# An antibody Fv on the helical face of HPr

The surface this antibody covers on HPr, a phosphocarrier protein from Bacillota, consists of two helical stretches and their neighbouring loops. All structures and binding effects described here are computed, and none is measured.

Target sequence: MTSKKYVIKNTIGLHARPAALFVKKAAEFESKIKVVKDDKEADAKSIISIMALGAVKGAEIVINANGDDSESAVEALVELLDSFAE

Starting Fv: VH: QVQLVQSGAEVKKPGASVKVSCKASGYTFTDYAIHWVRQAPGQGLEWVGWIDPKLGKTFYAQKFRGRVTMTRDTSISTAYMELSRLRSDDTAVYYCARPPIYMEPFAMGYWGRGTLVTVSS VL: QAVLTQPPSVSGAPGQRVTISCTGSSSNNFAHYDVHWYQQLPGTAPKLLIYGNNERPSGVPDRFSGSKSGTSASLAITGLQAEDEADYYCQSMDASTKSAVFGGGTQLTVL

This is the structural model for those sequences.
Amino acid sequence: MTSKKYVIKNTIGLHARPAALFVKKAAEFESKIKVVKDDKEADAKSIISIMALGAVKGAEIVINANGDDSESAVEALVELLDSFAE
Amino acid sequence: QVQLVQSGAEVKKPGASVKVSCKASGYTFTDYAIHWVRQAPGQGLEWVGWIDPKLGKTFYAQKFRGRVTMTRDTSISTAYMELSRLRSDDTAVYYCARPPIYMEPFAMGYWGRGTLVTVSS
Amino acid sequence: QAVLTQPPSVSGAPGQRVTISCTGSSSNNFAHYDVHWYQQLPGTAPKLLIYGNNERPSGVPDRFSGSKSGTSASLAITGLQAEDEADYYCQSMDASTKSAVFGGGTQLTVL
Repeated sequence: MTSKKYVIKNTIGLHARPAALFVKKAAEFESKIKVVKDDKEADAKSIISIMALGAVKGAEIVINANGDDSESAVEALVELLDSFAE
Repeated sequence: QVQLVQSGAEVKKPGASVKVSCKASGYTFTDYAIHWVRQAPGQGLEWVGWIDPKLGKTFYAQKFRGRVTMTRDTSISTAYMELSRLRSDDTAVYYCARPPIYMEPFAMGYWGRGTLVTVSS
Repeated sequence: QAVLTQPPSVSGAPGQRVTISCTGSSSNNFAHYDVHWYQQLPGTAPKLLIYGNNERPSGVPDRFSGSKSGTSASLAITGLQAEDEADYYCQSMDASTKSAVFGGGTQLTVL
């Protein structure tokens, strides 16, 4: 189990194209990955779940990964989130 | 070639339910969400909701929550929308649609021809 | 709820340029979300003309173009042709309801 807190930096957050990129990256890993915001949980491999969180700039999320590649998964997802401009 | 083939027109009485199907072909069904959009006669477009066929996750527009259920059967590449407790103002053409590319999940690039649902007493 | 405002109708002569505006309210963060455009010929399903503010899908002629600035987006049609007579809808995302929202539509008449 790997867990990382992250504060969303880009304006639209996990919506539209950023959400699609996030979900695609999460799908590269075998781990089960969940994103938590305001006591709501989203499956990181579902575009609809991720967009329904409503995670915009300033939102605090927790990325939870469970599986053999969980550390690599969280690291890759945080790196991707850091790369979003605007 | 991407195709979305919808079920035929339905005539229903108020209080009944209708289930519209949308069979996808020409792409990997589980890679793209399916949107549902309706259009009442002479009116504009209204988004009903969408489904992620891979995991079966859904999100519905507030107006339809409690009356709409979206499902899919991945073995036959088919999405479904069921609307219950029908009213006369549910009379519309119901469309299914898929994004044009994976990176534009909220755009609707490929459309079914629509299914007319008529609700009358 | 977010409202996308379009003019109810526009008209132009063959060969002319027309534009169709789409204005969002600040409450839906319209300035930050992409706008998509659809053409609907009578009795047919909508057809995607523009996605991501300014991208044309394969098969859409380059005389159709889109732009967006702040709370306003625009569809431009140059070299207007009789077959362009149709209804046109803009569409974006309403962040507050997490839903797609369509404009009310614009009827284009080719004179």

Numbering is sequential along each chain. At the start, the heavy-chain CDR-H2 loop lies over target Ser46, Ile48 and Ala52, while CDR-H3 reaches from target Ala16 and Leu21 across to Met51. The light chain covers target Thr11, Ile12 and His15 and extends to Ala52. Each candidate is made from the running best, initially this Fv, and compared with it.

## The polar border of the site

In the presence of heavy-chain K57Q, predicted binding appears unaffected. Lys57 only grazes target Ser46, Ile48 and Ser49, whereas glutamine hydrogen-bonds to both serines. Such bonds may do little more than replace bonds to water, and the lysine stays.

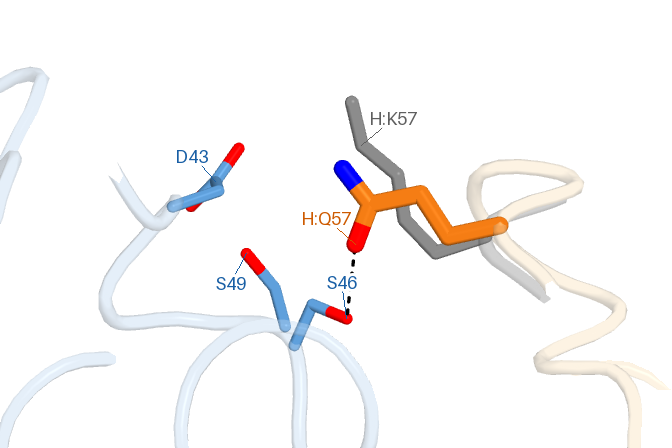
Heavy-chain K57Q, with the old side chain in gray, the new one in orange, and target Asp43, Ser46 and Ser49 in blue. Dashes in these pictures mark polar contacts in a single prediction; the discussion ignores those that don't recur across predictions.

With light-chain Y33H included, the binder is expected to track the running best closely. Tyr33 rests against target Ile12 and His15 and hydrogen-bonds to the latter. The smaller histidine keeps only the Ile12 contact, and the contacts do not explain why this loss is tolerated. Tyrosine is retained.

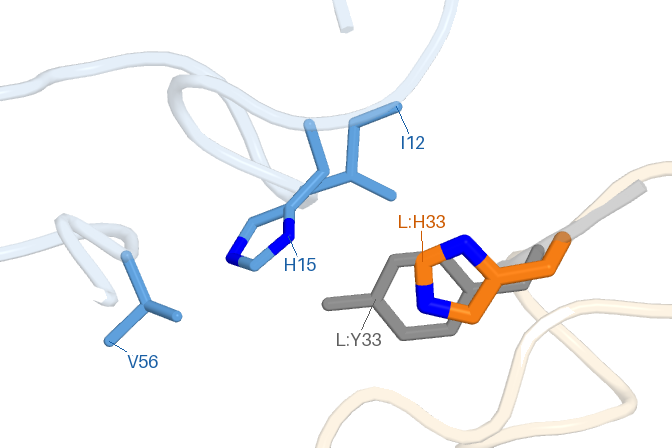
Light-chain Y33H beside target Ile12, His15 and Val56.

The modelled grip of the heavy-chain M103E variant tightens. Met103 lies against target Arg17, Ala20 and Leu21, and glutamate trades those contacts for a salt bridge with target Lys24. On this basic stretch of helix, a complementary charge seems worth more than nonpolar contact. This candidate becomes the running best.

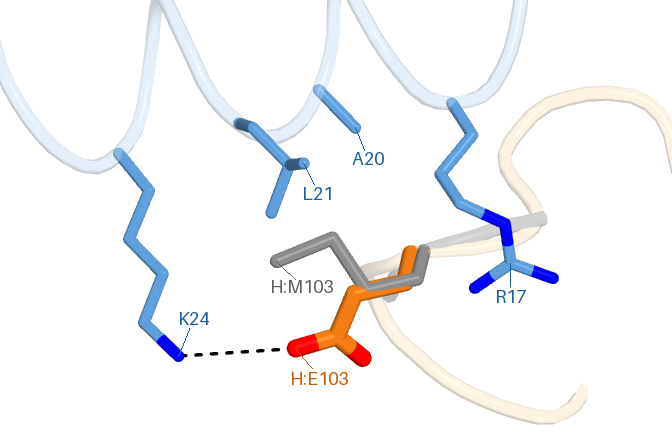
Heavy-chain M103E with target Arg17, Ala20, Leu21 and Lys24.

## The target's His15 loop and the adjoining helices

With light-chain K98L present, computed binding appears unchanged. Lys98 touches target Ala52 and hydrogen-bonds to its backbone, but sits near the like charge of target Lys40. Leucine gives up both bond and charge and meets target His15 and Ala52, while light-chain Tyr33 gains a hydrogen bond to that histidine. Gains and losses may cancel, and the substitution is set aside.

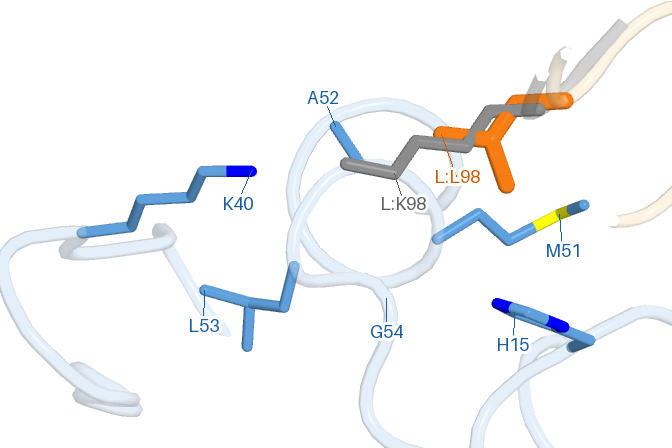
Light-chain K98L among target His15, Lys40, Met51 and Ala52.

A binder carrying heavy-chain Y102F is predicted to keep pace with the running best. Tyr102 lies on target Ala20 and Lys24, and phenylalanine keeps both and adds Val23. The hydroxyl therefore seems dispensable, but the running best stays as it is.

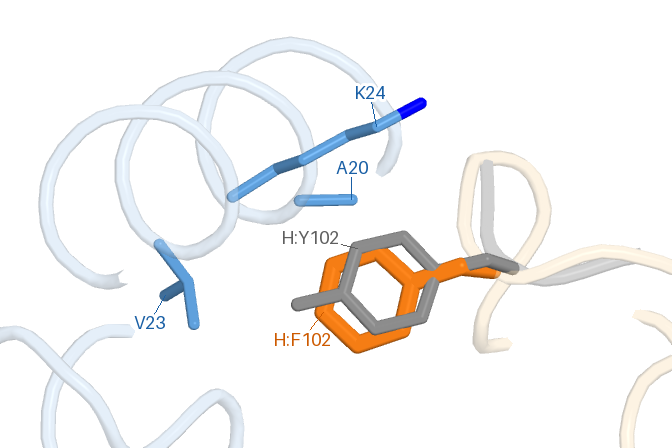
Heavy-chain Y102F against target Ala20, Val23 and Lys24.

The predicted grip of the light-chain A95G variant neither tightens nor loosens. Ala95 has no lasting contact with HPr, and glycine merely brushes target His15. Contacts gained elsewhere, including light-chain Met93 against target Ala16, bring no evident benefit, so alanine remains.

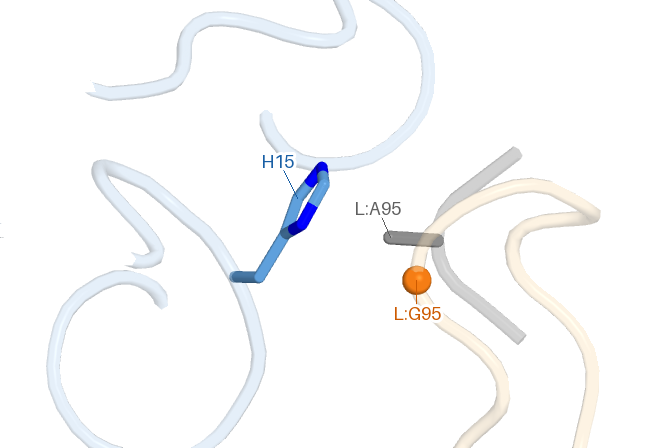
Light-chain A95G near target His15.

In the presence of light-chain H32N, modelled binding appears much the same. His32 leans on target Thr11 and Ile12, while the smaller asparagine reaches only Ile12. The threonine contact probably contributes little, and the substitution is not carried forward.

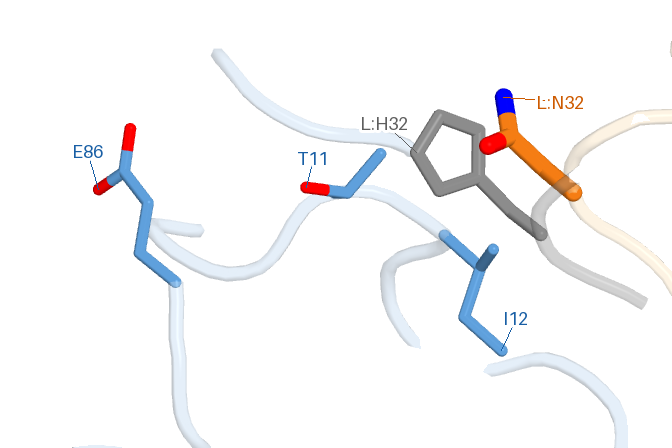
Light-chain H32N with target Thr11, Ile12 and Glu86.

With heavy-chain T58V and E104Y and light-chain K98I included together, the binder is expected to match the running best. Heavy-chain Val58 skims target Ile48 as threonine does. Heavy-chain Tyr104 lies against target Arg17 and hydrogen-bonds to it, where glutamate makes only glancing contact. Light-chain Ile98 exchanges lysine's interactions for contact with target Met51, and heavy-chain Pro105 loses target Ile47. These effects cannot be separated, and none of the substitutions is kept.

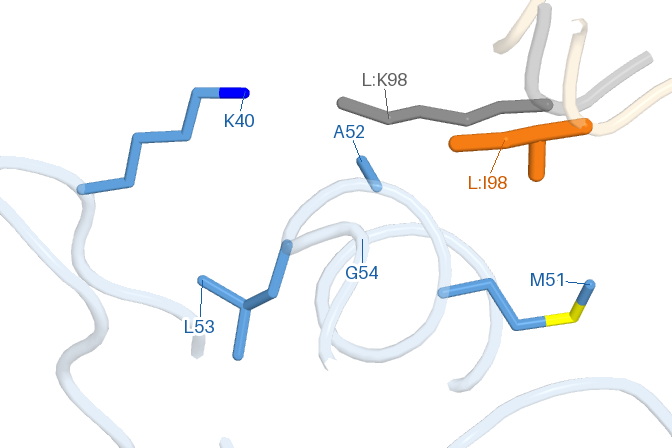
Light-chain K98I among target Lys40, Met51 and Ala52.

## The heavy chain at target Ser46 and Lys24

The computed grip of the heavy-chain L55D variant tightens. Leu55 sits against target Asp43 and Ser46, polar neighbours for a hydrocarbon side chain, whereas aspartate hydrogen-bonds to Ser46. Heavy-chain Asp52 gives up its own bond to that serine, heavy-chain Lys57 gains one to target Ser49, and heavy-chain Pro105 leaves target Ile47. The rearranged network plausibly suits this polar patch better. L55D joins M103E in the running best.

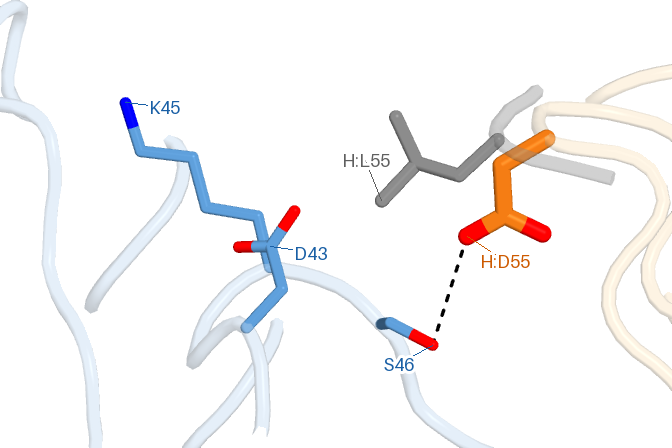
Heavy-chain L55D beside target Asp43, Lys45 and Ser46.

When heavy-chain Y102F is present on this new background, predicted binding again appears unaffected. Phenylalanine once more adds target Val23 to the Ala20 and Lys24 contacts of tyrosine. Either ring seems adequate, and the running best is unchanged.

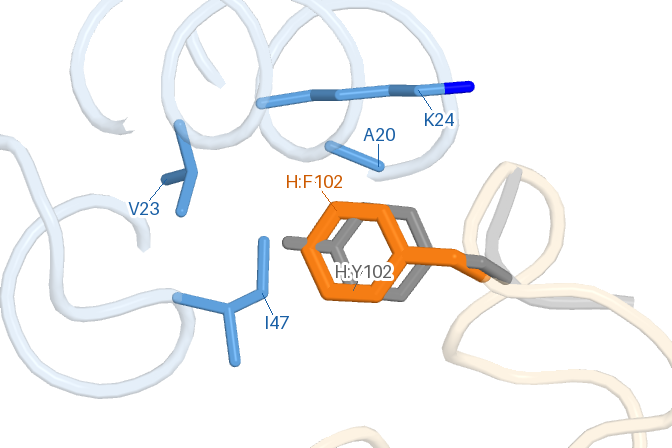
Heavy-chain Y102F with target Ala20, Val23, Lys24 and Ile47.

As long as heavy-chain E103L is included, the binder is expected to underperform the running best. Leucine loses the salt bridge with target Lys24 and settles against Ala20 and Leu21, much as methionine does. Both nonpolar residues rank below glutamate, which supports the inference that charge pairing matters here. Glutamate stays.

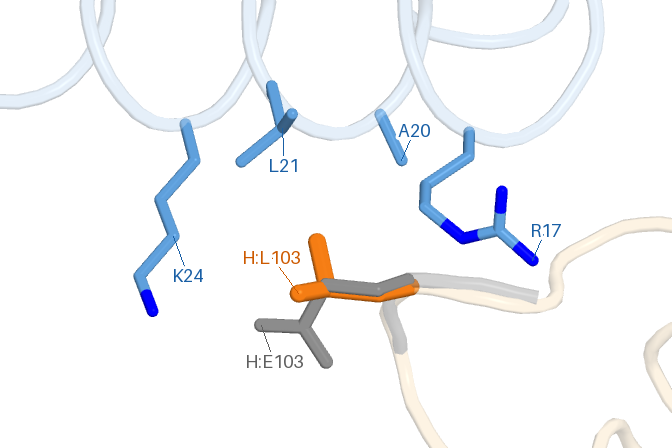
Heavy-chain E103L facing target Arg17, Ala20, Leu21 and Lys24.

## The nonpolar surface around target Ile48 and Met51

The modelled grip of the variant combining heavy-chain Y102L with light-chain H32K and M93L loosens. Heavy-chain Leu102 hardly reaches target Ala20 and lacks the ring's contact with Lys24. Light-chain Leu93 keeps target Met51 but loses His15, while light-chain Lys32 adds target Ile12 to Thr11. Thinner packing at the two leucines may be responsible, although no candidate isolates either. All three substitutions are dropped.

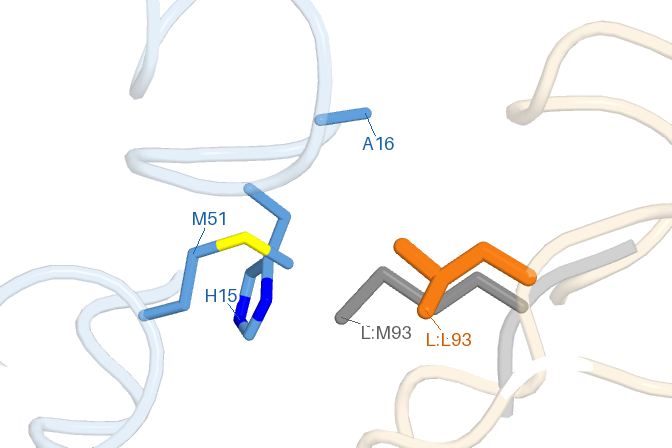
Light-chain M93L with target His15, Ala16 and Met51.

In the presence of heavy-chain D52W, predicted binding appears greatly diminished. Asp52 touches target Ile48, and tryptophan touches both Ile47 and Ile48, so the contacts alone do not explain the fall. The bulky indole may crowd the loop, or the carboxylate may help to organize it. Aspartate is retained.

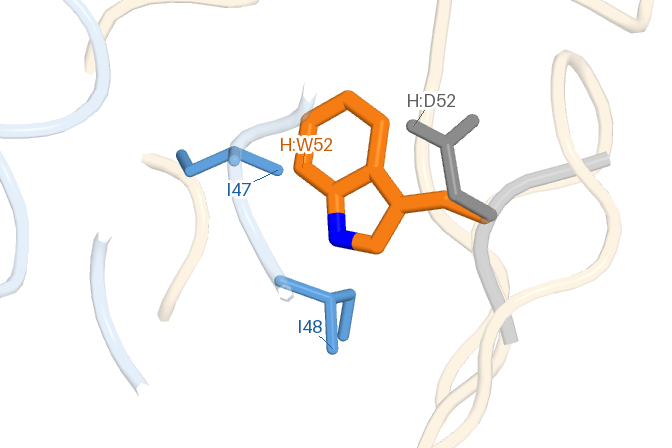
Heavy-chain D52W against target Ile47 and Ile48.

With heavy-chain Y102F and M108L and light-chain K98L all included, the binder is predicted to outbind the running best. Heavy-chain Phe102 adds target Val23. Light-chain Leu98 meets target His15, giving up Ala52 and removing the like charge near Lys40. Heavy-chain residue 108 makes no persistent target contact as methionine or leucine, so any effect is presumably indirect.

Neighbours shift as well: heavy-chain Trp50 gains target Ile47, and heavy-chain Lys57 trades its bond to target Ser49 for contact with Ile48. Y102F and K98L are each neutral alone in earlier candidates, and M108L is never tried alone, so the credit belongs to the set. All three are carried forward.

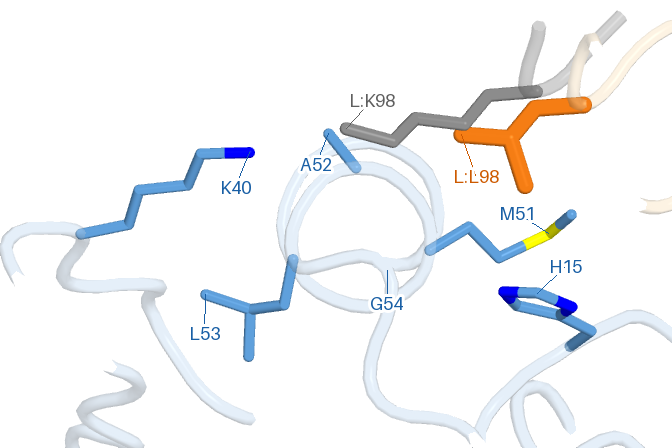
Light-chain K98L with target His15, Lys40, Ala52 and Gly54.

The predicted grip of the light-chain L98F variant neither tightens nor loosens. Phenylalanine preserves leucine's contact with target His15 and extends to Gly54. There seems to be room for a ring but no reward for it, and leucine stays.

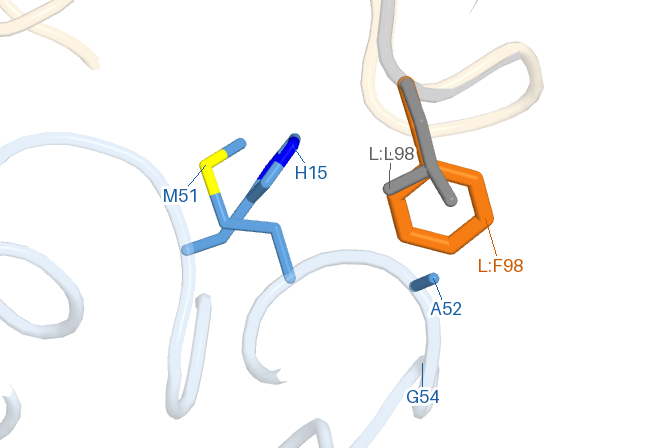
Light-chain L98F among target His15, Met51, Ala52 and Gly54.

## The interface as a whole

The best design overall carries heavy-chain L55D, Y102F, M103E and M108L with light-chain K98L. Its predicted binding is far better than that of the start, and its interface is modelled with confidence.

Final Fv: VH: QVQLVQSGAEVKKPGASVKVSCKASGYTFTDYAIHWVRQAPGQGLEWVGWIDPKDGKTFYAQKFRGRVTMTRDTSISTAYMELSRLRSDDTAVYYCARPPIFEEPFALGYWGRGTLVTVSS VL: QAVLTQPPSVSGAPGQRVTISCTGSSSNNFAHYDVHWYQQLPGTAPKLLIYGNNERPSGVPDRFSGSKSGTSASLAITGLQAEDEADYYCQSMDASTLSAVFGGGTQLTVL

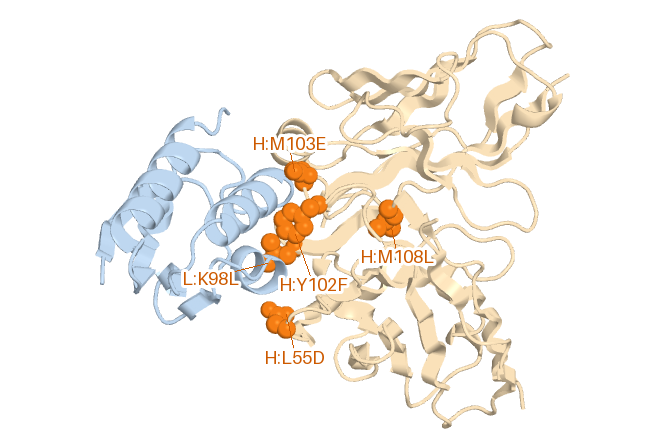
The whole final complex, with HPr in pale blue, the Fv in pale orange and the side chains that differ from the start as orange spheres.

The predictions favor a nonpolar centre bordered by well-matched polar groups. Heavy-chain Trp50, Pro105 and Phe106 and light-chain Met93 together cover target Ala16, Ala20, Ile47, Ile48 and Met51, while light-chain Tyr33 and Leu98 meet target His15. At the border, the clearest preferences are for heavy-chain Glu103 opposite target Lys24 and a small hydrogen-bond acceptor, heavy-chain Asp55, at target Ser46. Heavy-chain Glu104 and light-chain Asp34 also pair with target Arg17, though neither is tested alone.

Either tyrosine or phenylalanine serves at heavy-chain position 102, and either leucine or phenylalanine at light-chain position 98. The predictions disfavor a nonpolar side chain at heavy-chain position 103, the combination that thins the packing at heavy-chain 102 and light-chain 93, and above all a bulky tryptophan in place of heavy-chain Asp52.